# Fitting a minibinder to a streptococcal YlbF family regulator

A methionine sat in the middle of the helical site on this Streptococcus YlbF family regulator, offering a flexible, nonpolar side chain just one turn from a charged arginine. Across it lay a 65-residue minibinder with two helices. Every structure and every effect on binding described here came from computation, not experiment.

Target: MNTPHQDLQKAKEELIDLLKHHEAVLAFQEAEKAIGQVPQISHLAGHMKAYQQEAVLFQKIEKQRAYEEAGEQADLIQHELENLPIVQDYRQKMQDASDLIQYVTKSIEERINEELRHG

Starting binder: MSALEEIRERLRELAEAQEELEEAQREEAEGGEPDPAISLEIIELQERIAEILREIIRLLEEYDQ

Here is the predicted structure of the unmutated complex.
Amino acid sequence: MNTPHQDLQKAKEELIDLLKHHEAVLAFQEAEKAIGQVPQISHLAGHMKAYQQEAVLFQKIEKQRAYEEAGEQADLIQHELENLPIVQDYRQKMQDASDLIQYVTKSIEERINEELRHG
Amino acid sequence: MSALEEIRERLRELAEAQEELEEAQREEAEGGEPDPAISLEIIELQERIAEILREIIRLLEEYDQ
């Protein structure tokens, strides 16, 4: 016979097992590994972020020409990255994993809360 | 159950980051012109979401042991 505490523990174990083996979690981990093996992508992303930070700064100190130049460089890199299939895949897999994890955990919390009210 | 409490906290952070990302993406689409501040915010939120996901996965692996 299971107590409410033991039922909660079993629900947690089922959640963990489900999430660890779910296709979306595995796909995100694989996509993250794949993109990490392409150093050109991290270099481009770093340069893009640096230009975006410069543009924000130049706008704040009212250096309009420098703002425009930094923004143009950032836009060029952003366009290049957005057209890379490996970047598109990584973004999709990240979103899928986020959606799954939030959905499953919300469902478990609702079940746990229902048991606490009746327990 | 501190591992489960940590997971719940990371999930709250994930939901908040996701809402912020969706709002920033909506602002970008409505703006019509590139805005480096919005673009930077979007990138930082995506990086934060990935970090939160990695932490949740790590916590799930630790809980199983």

Each design added mutations to the parent, meaning the best binder so far.

## Q18Y/A50V/Y63Q

Binder Gln18 hydrogen-bonded to target Gln95 and Ser98, while Ala50 grazed target Phe28, Glu32, Tyr90 and Met94. Binder Tyr63 hydrogen-bonded to target Gln9 and rested against Ile16. Together, the mutations sharply lowered predicted affinity.

The binder could not be placed reliably, so there were no new contacts to explain the loss.

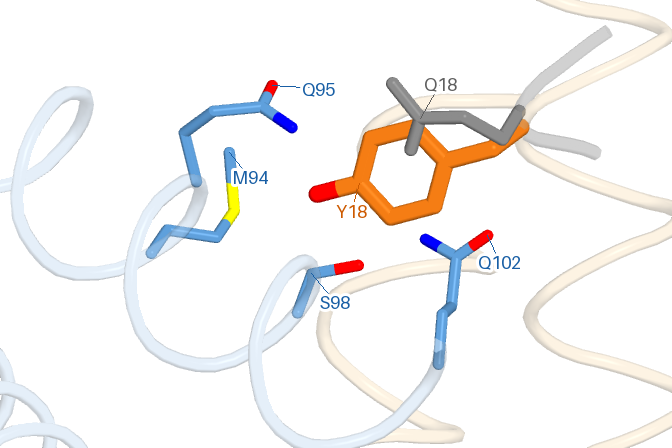
Q18Y, with the old side chain gray, the new one orange, and target Met94, Gln95, Ser98 and Gln102 blue. Here and below, any dashes link polar atoms that lie close in one sampled model; only those that persist from model to model count as bonds in the text.

## Q46K/I49Y/D64L

Binder Gln46 and Ile49 leaned on target Met94, the central methionine, and Asp64 formed a salt bridge with target Lys20. With these mutations present, the modelled hold stayed about the same, and the parent was kept.

Lys46 approached the similarly charged target Arg91, Tyr49 added a hydrogen bond to target Ser98, and Leu64 exchanged the salt bridge for broader packing. Gains and losses may have cancelled.

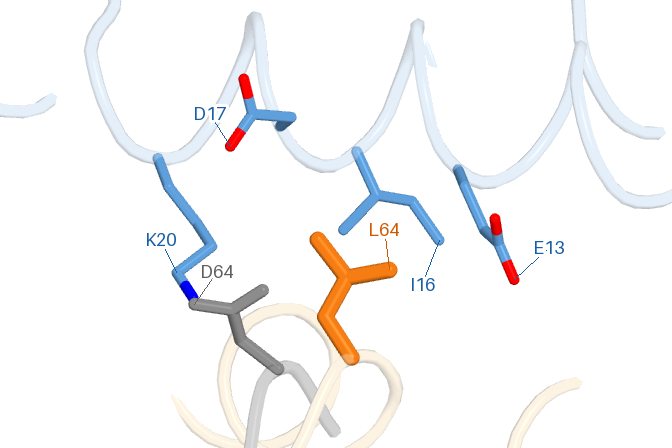
D64L beside target Glu13, Ile16, Asp17 and Lys20.

## A50F/D64W

Binder Ala50 lay lightly against the patch around target Phe28, and Asp64 paired with target Lys20. According to the prediction, the two aromatic replacements made the binder far worse at holding the target.

No trustworthy arrangement emerged. Crowding at position 50 was plausible, but could not be separated from any effect of Trp64.

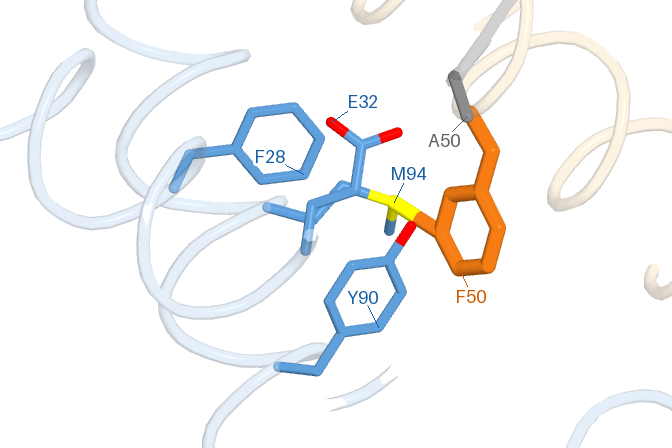
A50F among target Phe28, Glu32, Tyr90 and Met94.

## Q46R

Binder Gln46, which touched target Met94, was now changed alone. Benchmarked against the parent, Q46R ranked far higher for predicted binding and became the new parent.

Arg46 packed against both Met94 and Arg91 of the target, despite the latter's positive charge. Arginine's long stem and flat, stackable end may have supplied enough contact to outweigh the repulsion.

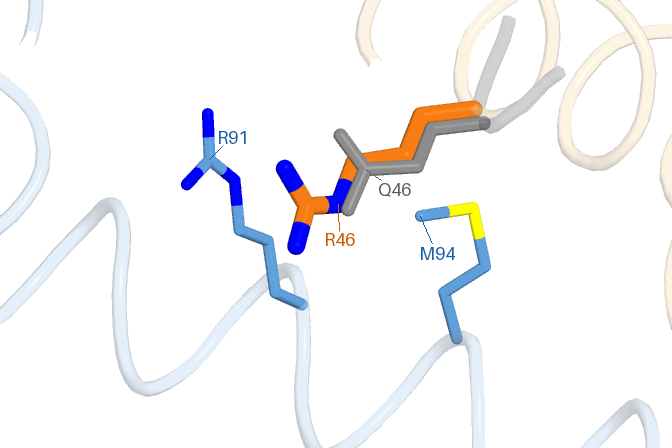
Q46R beside target Arg91 and Met94.

## L4D/I56K

Binder Leu4 rested on target Lys12 and Ile16, and Ile56 on target Ile101. Binding for this design was expected to be weaker than the parent's.

Asp4 gained a salt bridge to target Lys12 but lost Ile16, while Lys56 hardly reached target Ile101. The new charge pair apparently did not repay the lost hydrophobic packing.

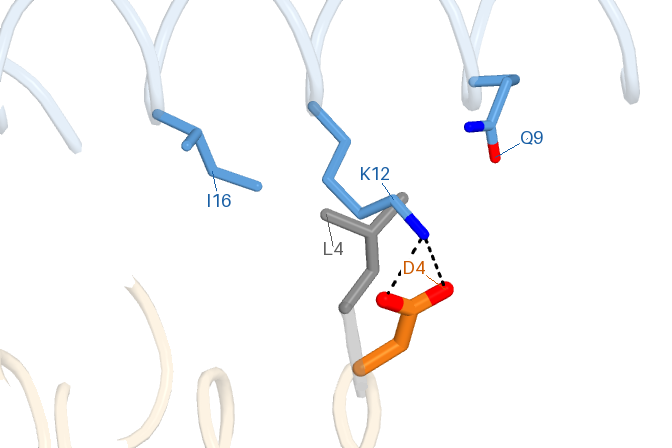
L4D near target Gln9, Lys12 and Ile16.

## P34G/I43S/R46E

Binder Pro34, in the connecting loop, touched target Asp75. In the second helix, Ile43 met target Met48, and Arg46 met target Arg91 and Met94. The combined mutations lowered predicted affinity.

Glu46 formed a salt bridge with target Arg91, but Gly34 and Ser43 made only faint contact. Lost packing and a floppier backbone could have outweighed the attraction, so glutamate itself could not be blamed.

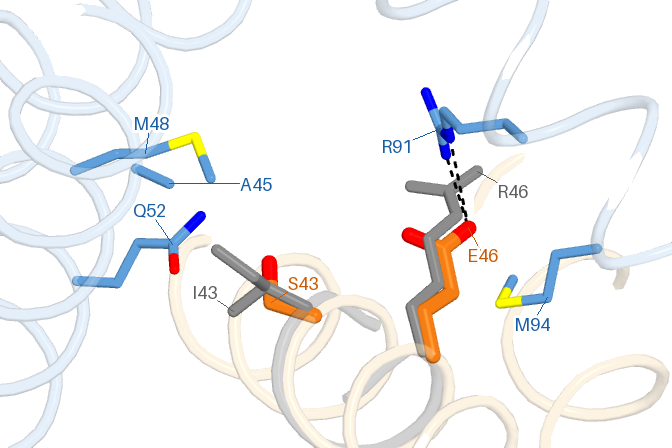
R46E and I43S with target Ala45, Met48, Gln52, Arg91 and Met94.

## D64L

Asp64, in the binder's tail, lay against target Lys20 and paired with its charge. With leucine there, the computed hold loosened.

Leu64 touched target Ile16, Asp17 and Lys20 but could form no salt bridge, and binder Leu11 lost contact with target Ile101. Either loss might have mattered.

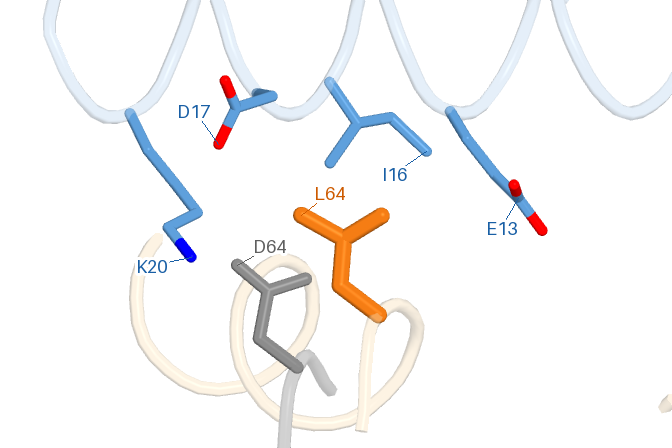
D64L with target Glu13, Ile16, Asp17 and Lys20.

## I43T/I52L

Binder Ile43 sat against target Met48, whereas Ile52 had no lasting target contact. The prediction made this design better at holding the target, and both mutations were carried forward.

Thr43 kept target Met48, added Lys49 and hydrogen-bonded to Gln52. Threonine offers a methyl for packing and a hydroxyl for bonding, which probably suited this partly polar patch. Leu52 stayed off the interface, though an indirect contribution remained possible.

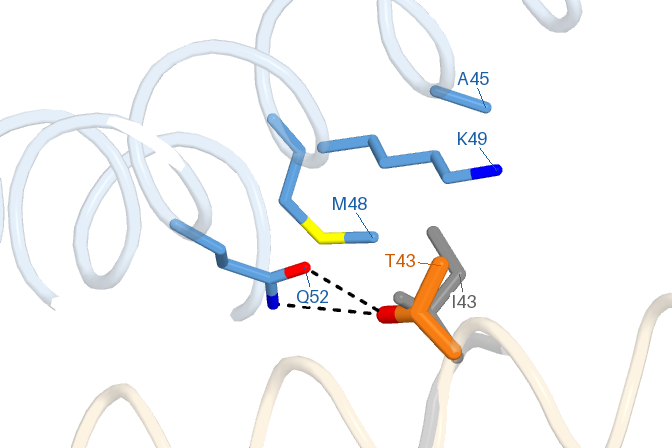
I43T among target Ala45, Met48, Lys49 and Gln52.

## R8W/A15D/A50W

Binder Arg8 lay near the positive target Lys12, Ala15 brushed target Gln102, and Ala50 skimmed the target's Phe28 patch. The expected binding was weaker than the parent's.

Trp8 packed against target Lys12, Thr105 and Ile108, Trp50 met target Phe28 and hydrogen-bonded to Glu32, and Asp15 remained marginal. These added contacts did not explain the decline.

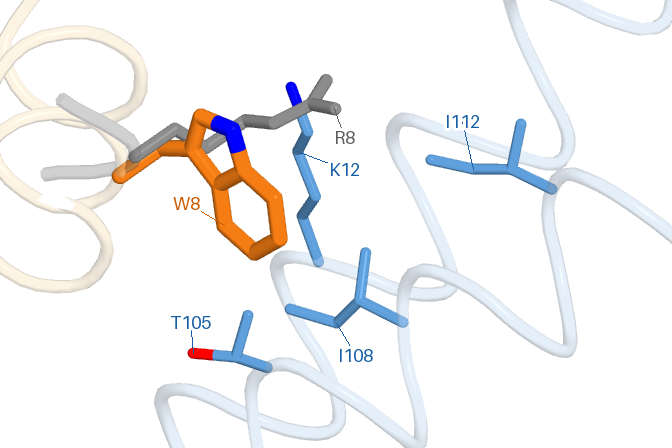
R8W near target Lys12, Thr105, Ile108 and Ile112.

## D64Y

Binder Asp64 bridged to target Lys20 but also sat near the negative Asp17. Tyrosine left predicted affinity essentially unchanged, and the parent stayed.

Tyr64 only grazed those two residues. Removing an attraction and a repulsion together may have evened out.

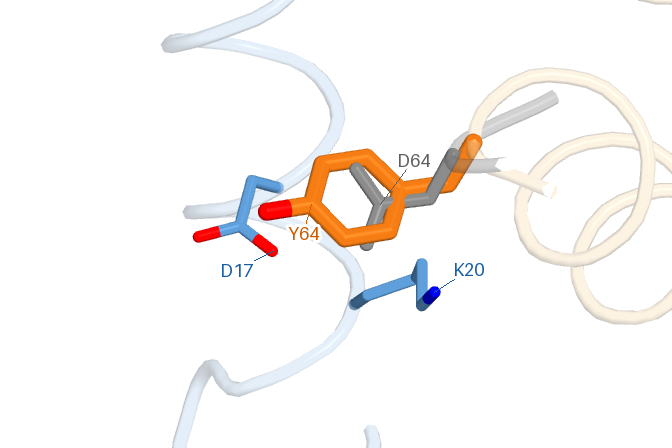
D64Y beside target Asp17 and Lys20.

## L40M/A50M

Binder Leu40 nestled against target Lys49, Gln52 and Gln53, while Ala50 just reached the target's Phe28 patch. With both methionines present, the modelled hold loosened greatly.

Met40 exchanged target Lys49 for Val56, binder Ser39 lost its packing against target Gln52, and Met50 gained no firm contact. Disturbed packing around position 40, extra bulk at 50, or both could have been responsible.

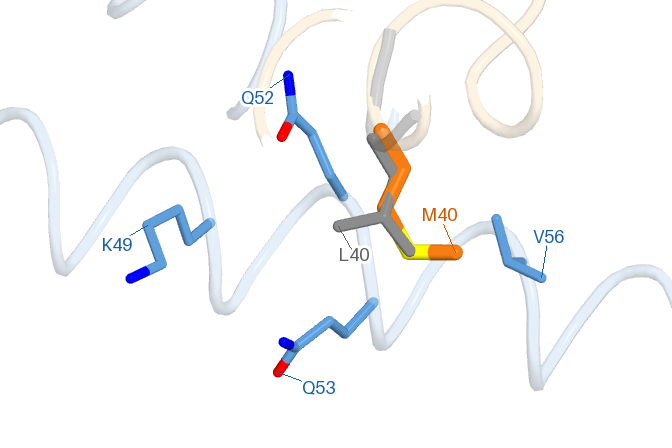
L40M with target Lys49, Gln52, Gln53 and Val56.

## S39A/T43I

Binder Ser39 touched target Gln52, to which Thr43 hydrogen-bonded while resting on target Met48 and Lys49. According to the prediction, this pair made the binder much worse at holding the target.

Ala39 and Ile43 preserved the packing, but the hydrogen bond disappeared. That supported a role for the threonine hydroxyl, although the serine hydroxyl had been removed too.

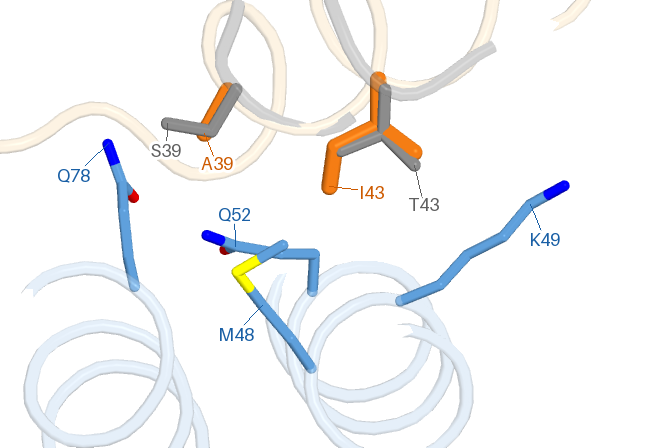
T43I and S39A with target Met48, Lys49, Gln52 and Gln78.

## L40D

Binder Leu40 covered target Lys49, Gln52 and Gln53. Set against the parent, L40D ranked far lower for predicted binding.

Asp40 retained only Gln52 and made no salt bridge with Lys49. Farther away, binder Leu11 and Leu14 lost target Ile101. Lysine and glutamine have hydrocarbon stems beneath their polar tips, and leucine probably covered these better than a short, charged side chain could.

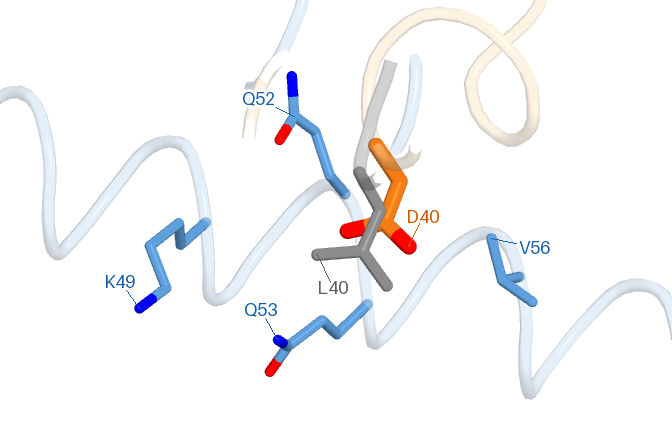
L40D with target Lys49, Gln52, Gln53 and Val56.

## P36M/A37Y

At the start of the binder's second helix, Pro36 met target Ala55 and Tyr67, and Ala37 brushed target Val56. Binding was expected to be on par with the parent's, and neither mutation was kept.

Met36 added target Gly71, and Tyr37 spread over target Val56, Gln59 and Lys60. Losses elsewhere, including binder Leu40's contact with target Lys49, may have offset these gains.

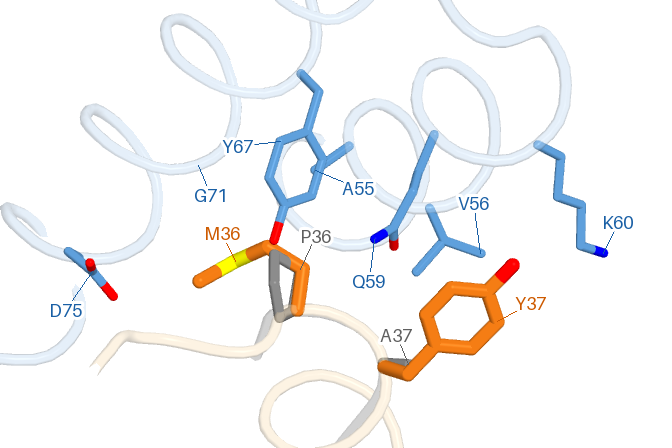
P36M and A37Y with target Ala55, Val56, Gln59, Lys60, Tyr67, Gly71 and Asp75.

## Q18F/E22K/E47Q

Binder Gln18 hydrogen-bonded to target Gln95 and Ser98 and touched Gln102. Glu22 grazed target Gln95, and Glu47 formed a salt bridge with target Lys49. These mutations lowered computed affinity.

Phe18 offered packing without hydrogen bonds, Lys22 made no stable contact, and Gln47 held target Lys49 through a hydrogen bond alone. Giving up well-matched polar interactions was the likely cost.

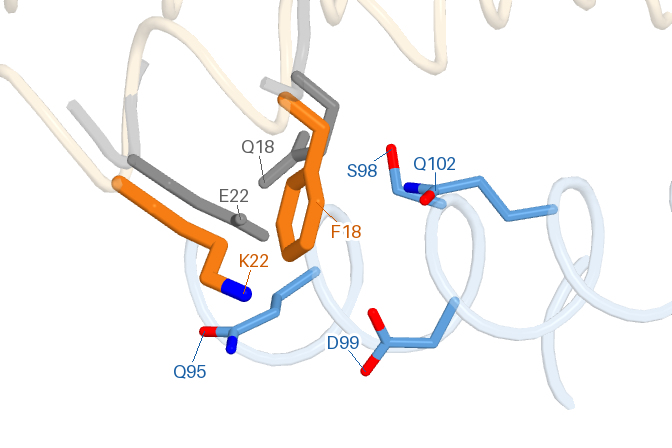
Q18F and E22K near target Gln95, Ser98, Asp99 and Gln102.

## L11A/E22N/D64N

Binder Leu11 rested on target Ile101, Glu22 skimmed target Gln95, and Asp64 paired with target Lys20 close to Asp17. With these mutations present, the predicted hold tightened, and all three were kept.

Ala11 met target Thr105, Asn22 had no lasting contact, and Asn64 brushed target Glu13. Binder Arg8 left the vicinity of target Lys12 and packed against Ile112, while Leu53 gained target Ser98. Subtle reseating and reduced charge repulsion may have helped, but no mutation was isolated.

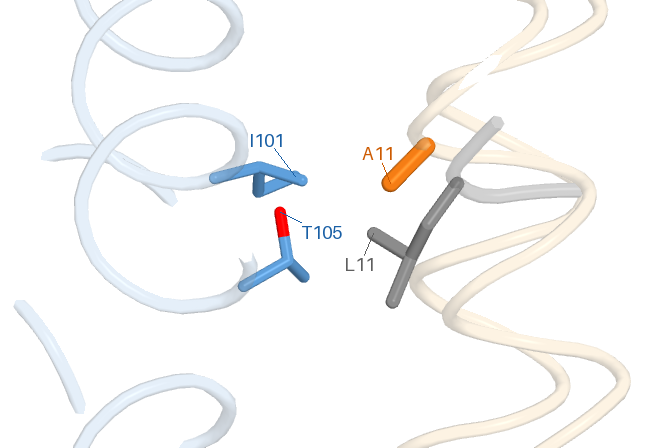
L11A beside target Ile101 and Thr105.

## L11A/E22N/I43T/Q46R/I52L/D64N together

These accumulated mutations defined the best design overall. Its predicted binding ranked far above the starting binder's, and its interface was modelled with confidence.

Final binder: MSALEEIRERARELAEAQEELNEAQREEAEGGEPDPAISLEITELRERIAELLREIIRLLEEYNQ

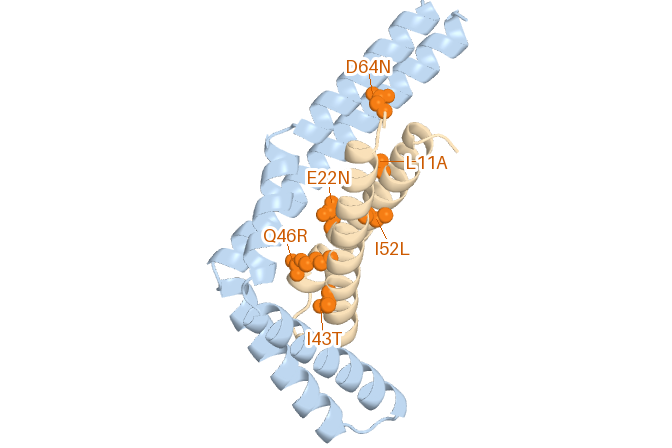
The whole final complex, with the target pale blue, the binder pale orange and side chains that differ from the start as orange spheres.

## What this target wanted from a binder

The predictions favored a second helix that combined packing with well-placed polar groups. Single mutations gave the clearest evidence, for leucine at 40 against target Lys49, Gln52 and Gln53, and arginine at 46 against target Arg91 and Met94. Combined mutations suggested threonine at 43 for target Gln52, glutamate at 47 for target Lys49 and, on the first helix, glutamine at 18 for target Gln95 and Ser98.

Binder Ile49, Leu53, Ile56, Ile57 and Leu60 formed a hydrophobic strip over target residues including Met94, Ile101, Phe28 and Ile16, although positions 53, 57 and 60 were never varied. Alanine at 11 and asparagine at 64 were favored as part of a group, whereas leucine alone at 64 was disfavored.

The predictions also argued against trading the hydrophobic residues at 4, 40 and 56 for charges, most clearly at 40. Keeping position 50 small looked prudent, since every design that enlarged it fared worse, though always alongside other mutations. Neither extra aromatic contact nor a new salt bridge guaranteed stronger predicted binding.